Designing a minibinder against a HamA domain protein

Our starting design is a 67-residue minibinder with four strands followed by two helices. Its target is an anti-bacteriophage protein A/HamA C-terminal domain-containing protein from Hyphomicrobiales.

Target sequence: MASMSNDFSHLKALIKTLEHTIQCTDKNVQIRAHYLPFRNGKPCTGELLDNIRGYICNFAMSRSEIDLVHKSAATFSPQQMMIAYNKLRDDAADLFIKAQKSTSRNGECGELILYLLIEWILEAPQILAKMSLKTSGQMPVHGSDGIHVKYDPATDGLIFFWGEAKFHATISGAMSSAVTSISSTLKYDKLKEDINLVRRYISFSGLSPGDQTKVVEFLDPLSQQYQKKTDASACLIGFDFDGFAKLKDCDSATLELRFRELLEEALKSAAASLASNLEAAGISHHRMEVFFIPVPSVEDLRIEFQNRIGWKS

Starting design: GIAKESTFEYMEGMYVRLIIDEDGELYVSINNFLPKLTKKQFLEWIEFLKEKGMDKEILNKFYEKVK

Every structure here is modelled, and every verdict on binding comes from a computed assessment of the interface, with nothing measured.

The binder's I30, P35, L37, W45 and F48 cover a largely hydrophobic helical face formed by target P78, M81, M82 and Y85. Nearby, binder F33 fits among target C57, I66, H70, Y85 and L88. Polar links surround this patch: binder R17 forms a salt bridge with target D7, binder N31 hydrogen-bonds to target N86 and R89, and binder Q41 to the target backbone at A73, A74 and F76. All replacements below are in the binder.

What happens with Y to R at position 15, N to G at position 32, L to F at position 34 and P to I at position 35?

Result: The mutant outperforms the start in silico and becomes the best design so far. On strand 2, R15 rests against target H10, where tyrosine had no lasting contact. Loop residue G32 gives up packing on target Y55 and makes a backbone hydrogen bond with D7. On strand 4, F34 lies along target S5, N6 and D7, whereas leucine only grazed S5, and I35 keeps proline's contact with target Y85. A closer fit to the target's N-terminal segment may explain the gain, but no single replacement can claim it.

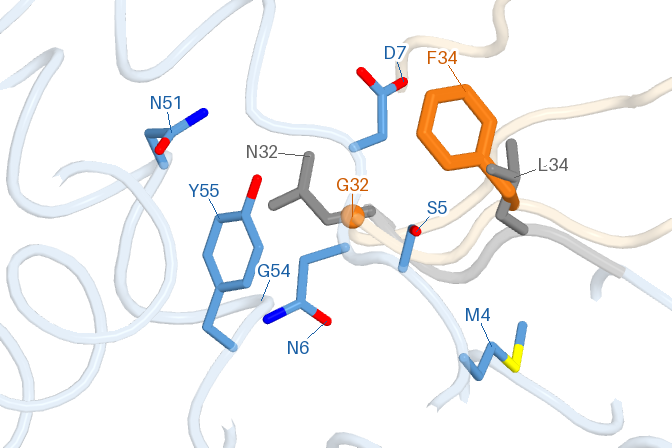
N to G at position 32 and L to F at position 34 near target S5, N6, D7 and Y55, with old side chains gray, new ones orange and target residues blue. Here and below, any dashes link polar atoms that lie close in one sampled model; the text follows the consensus of the predictions, so the two can differ.

How about F to M at position 33 with F to Y at position 48?

Result: The predicted effect is positive, and both are carried forward. On strand 4, M33 keeps the ring's contacts with target C57, I66, H70 and Y85 but drops N58. On helix 1, Y48 touches target P78 and Q79 as phenylalanine did. Flexible methionine may settle more easily into the pocket, or tyrosine's hydroxyl may suit the interface rim; the contacts do not decide.

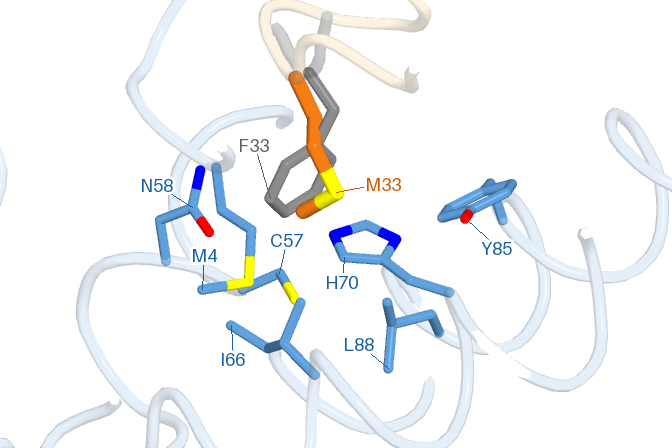
F to M at position 33 among target C57, N58, I66, H70 and Y85.

What does K to E at position 61, on helix 2, do?

Result: This mutant outperforms the best design so far in silico and takes its place. Neither side chain has a lasting target contact. Elsewhere, binder I30 regains target M82, and binder N31 gains hydrogen bonds to target N86 and the Y85 backbone. The charge reversal may act through the binder's fold or overall electrostatics, but the contacts offer no direct explanation.

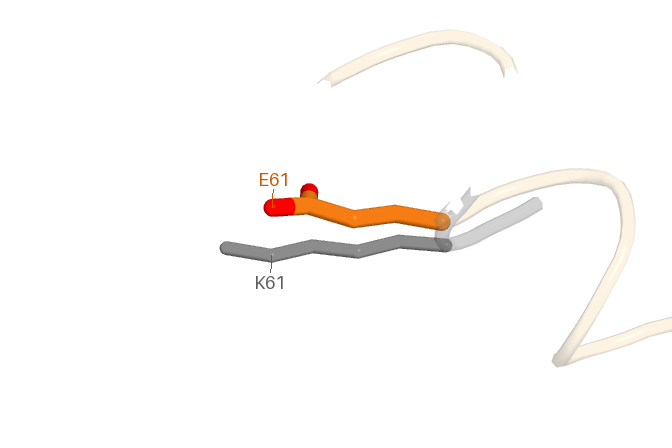
K to E at position 61, with no target residue near enough to draw.

What follows from N to Y at position 31, F to V at position 34, W to F at position 45 and Y to H at position 48?

Result: The predicted effect is strongly negative, so none is kept. Y31 still hydrogen-bonds to target N86 and R89 and adds packing on G54, Y85 and R89, but loses asparagine's bond to the Y85 backbone. V34 no longer reaches target M4 or N6. On helix 1, F45 and H48 keep their predecessors' partners with smaller side chains. Crowding in the loop and thinner packing elsewhere are both plausible causes.

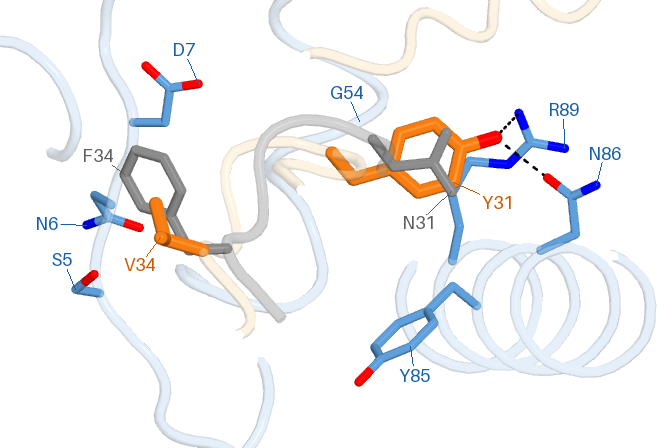
N to Y at position 31 and F to V at position 34 near target N6, D7, Y85, N86 and R89.

What if we make K to L at position 4 and E to H at position 44?

Result: The predicted effect is about neutral, and the best design so far stands. Position 4, on strand 1, holds no target contact either way. On helix 1, H44 touches target S77 as well as glutamate's partner P78, with no evident net benefit.

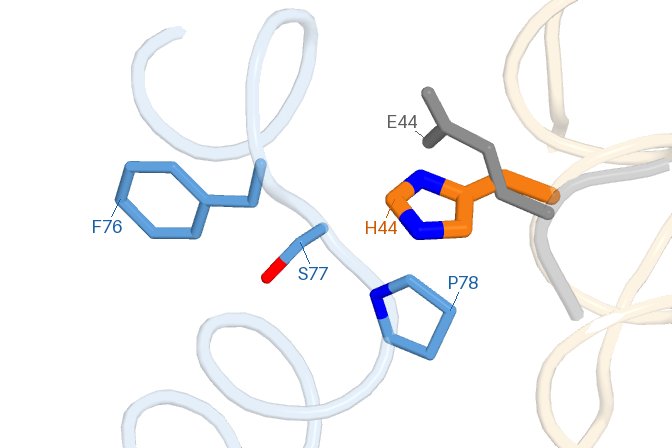
E to H at position 44 beside target F76, S77 and P78.

And E to H at position 44 alone?

Result: The mutant performs about level in silico and is not adopted. Histidine again adds target S77, while binder Q41 loses its packing on target M81. A new contact need not mean a better interface.

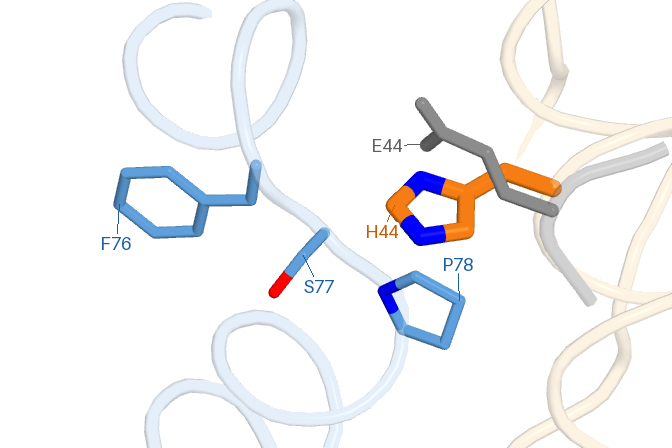
The lone replacement, E to H at position 44, with target F76, S77 and P78.

Where do we land with R to I at position 15, F to A at position 34, I to L at position 35 and E to D at position 44?

Result: This combination underperforms in silico and is dropped. I15 packs against target H10 and N51 but cannot make arginine's hydrogen bond to H10. A34 keeps the backbone bond with target S5 while losing the ring's packing on M4, N6 and D7. L35 shifts from target Y85 to A2, H70 and M81, and D44 stays on target P78. A looser hold on the target's M4 to H10 stretch may be responsible.

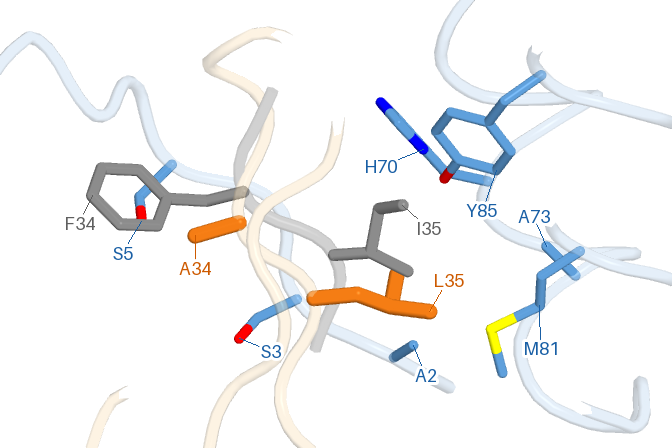
F to A at position 34 and I to L at position 35 near target A2, S5, H70, M81 and Y85.

What would you expect from V to I at position 16, I to E at position 30, N to H at position 31 and I to F at position 35?

Result: The mutant underperforms by a wide margin in silico and is set aside. It has no reliably modelled placement, so we can reason only from the old contacts. Binder V16 touched target M82, binder I35 touched target Y85, and binder I30, on strand 3, sat among target M81, M82 and Y85. Glutamate there would probably bury a charge, and histidine may not reproduce binder N31's hydrogen bonds.

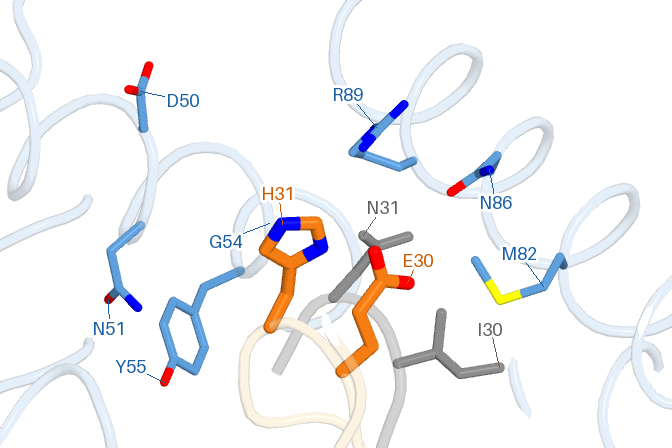
N to H at position 31 and I to E at position 30, laid onto the earlier design's pose near target M82, N86 and R89.

How does the design respond to N to L at position 31, M to F at position 33, Q to N at position 41 and Y to P at position 48?

Result: The predicted effect is large and negative, and nothing carries forward. The complex is too uncertain to read new contacts. Leucine's side chain cannot hydrogen-bond to target N86 or R89, the shorter N41 may fall short of the target backbone, and proline may distort helix 1. Phenylalanine at position 33 fitted earlier designs, making it a less likely cause.

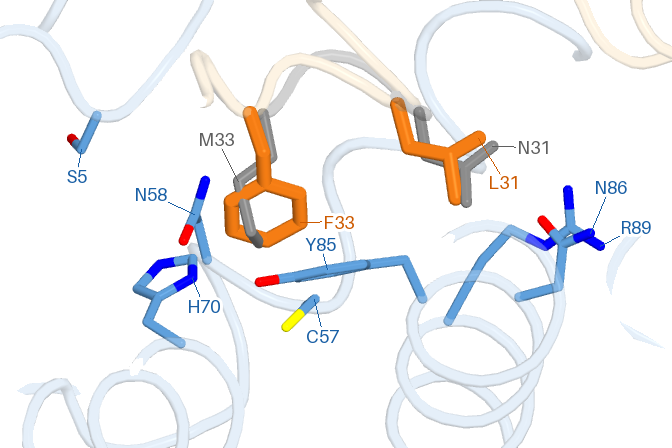
M to F at position 33 and N to L at position 31, overlaid on the earlier design's pose with target C57, H70, Y85, N86 and R89.

What about G to N at position 32 and F to L at position 34, both returns to starting residues?

Result: Little changes in silico, so G32 and F34 stay. N32 keeps the backbone bond with target D7, and adds packing on Y55 and a bond to the N51 backbone. L34 loses target M4 but still covers N6 and D7. This hints that R15 or I35 mattered more in the first mutant, although the surrounding design has since changed.

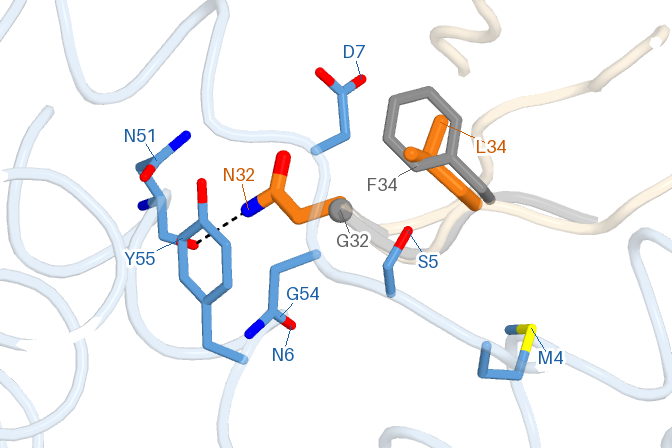
F to L at position 34 and G to N at position 32 near target M4, N6, D7, N51 and Y55.

What comes of M to Q at position 14, M to Q at position 33, F to W at position 34 and L to V at position 37?

Result: The predicted effect is negative, and the mutant is left behind. On strand 2, Q14 keeps target M82 and adds a hydrogen bond to N86. Q33 bonds to target N58 and H70 but loses methionine's packing on C57 and I66. W34 retains only target D7, V37 stays on target M81, and binder R15 lets go of target H10. The new hydrogen bonds apparently do not repay these losses.

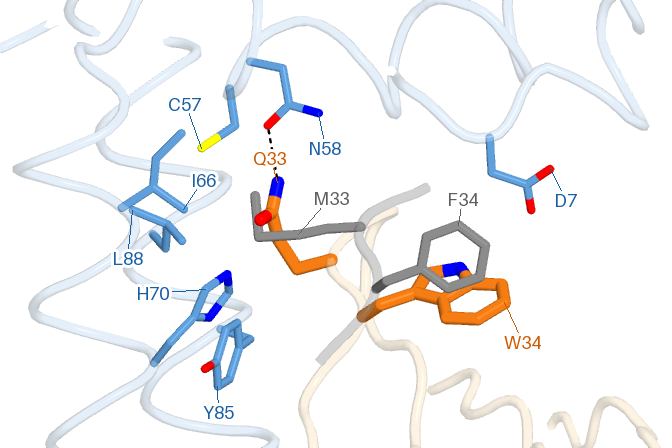
M to Q at position 33 and F to W at position 34 with target D7, C57, N58, I66 and H70.

How do M to L at position 14, S to Y at position 29, N to E at position 31 and G to Y at position 32 fare?

Result: Together they underperform severely in silico and are discarded. No trustworthy pose emerges. Previously, binder M14 touched target M82, and the small binder residues S29 and G32 hydrogen-bonded to target D7. Tyrosines may crowd that spot, and glutamate lacks the side-chain hydrogen that binder N31 can donate to the backbone of target Y85.

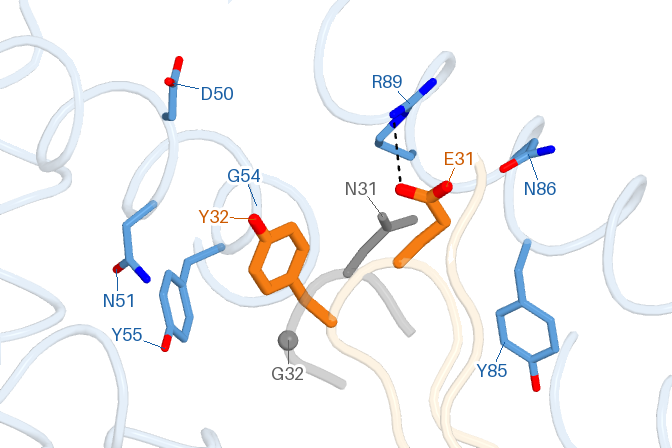
N to E at position 31 and G to Y at position 32, placed on the earlier design's pose near target Y55, Y85, N86 and R89.

What is the effect of E to D at position 5, on strand 1?

Result: The prediction is essentially unchanged, and E5 remains. Neither acidic side chain engages the target steadily. Binder R15 loses its hydrogen bond to target H10, which suggests that this bond is dispensable.

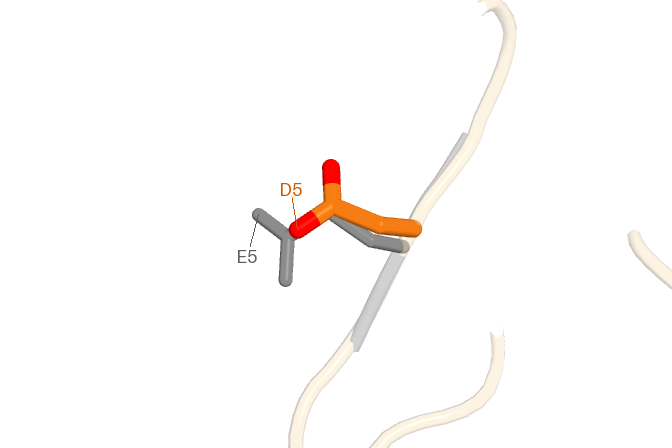
E to D at position 5, with no target residue close enough to show.

And K to L at position 4 by itself?

Result: It roughly ties the best design so far in silico, so K4 stays. Neither residue makes a lasting target contact, and trading charge for hydrophobicity here appears to matter little.

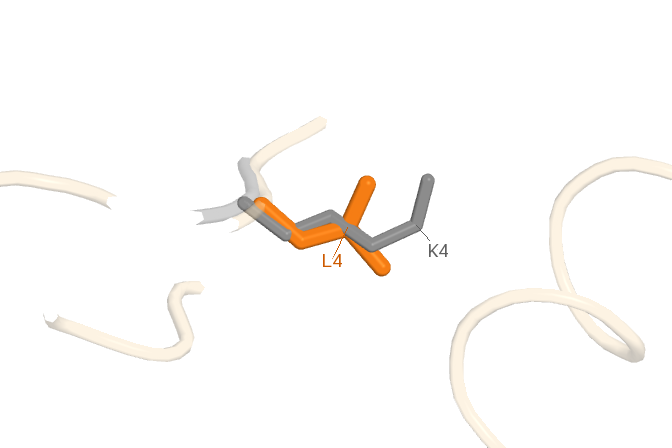
K to L at position 4, with no target residue within drawing range.

The overall best is the third mutant, which far outperforms the start in silico and has a confidently predicted interface. It carries R15, G32, M33, F34, I35, Y48 and E61.

Final design: GIAKESTFEYMEGMRVRLIIDEDGELYVSINGMFIKLTKKQFLEWIEYLKEKGMDKEILNEFYEKVK

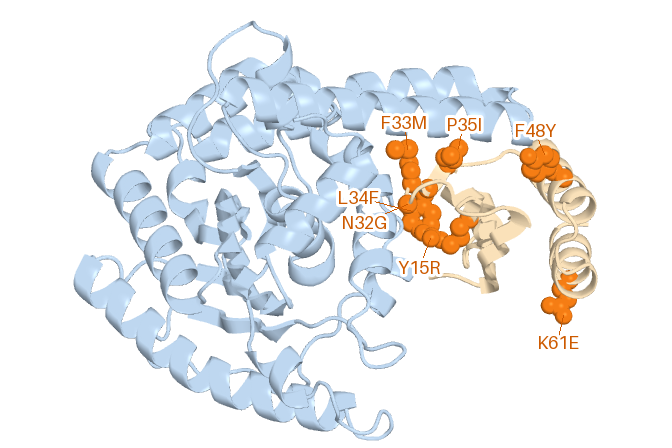
The whole final complex, with the target pale blue, the binder pale orange and side chains that differ from the start as orange spheres.

So what does this target want? The predictions favor hydrophobic cover for target P78, M81, M82 and Y85, supplied by binder M14, V16, I30, I35, L37, W45 and Y48. They favor a nonpolar residue such as methionine at binder position 33, and phenylalanine or leucine at position 34 along the target's N-terminal loop. Around that core, the best design keeps binder R17, S29 and the G32 backbone on target D7, binder R15 on target H10, binder Q41 on the target backbone, and binder N31 on target Y85, N86 and R89. Away from the interface, glutamate is favored over lysine at binder position 61, while the isolated replacements at positions 4 and 5, and at 44 on the rim, make little difference.

The warnings are less certain, because they come from combined replacements. Every mutant that replaces binder N31 fares far worse in silico. The predictions also disfavor combinations that put a charge at binder position 30, bulky rings at 29 and 32, a polar residue at 33, much smaller or larger side chains at 34, or proline in helix 1.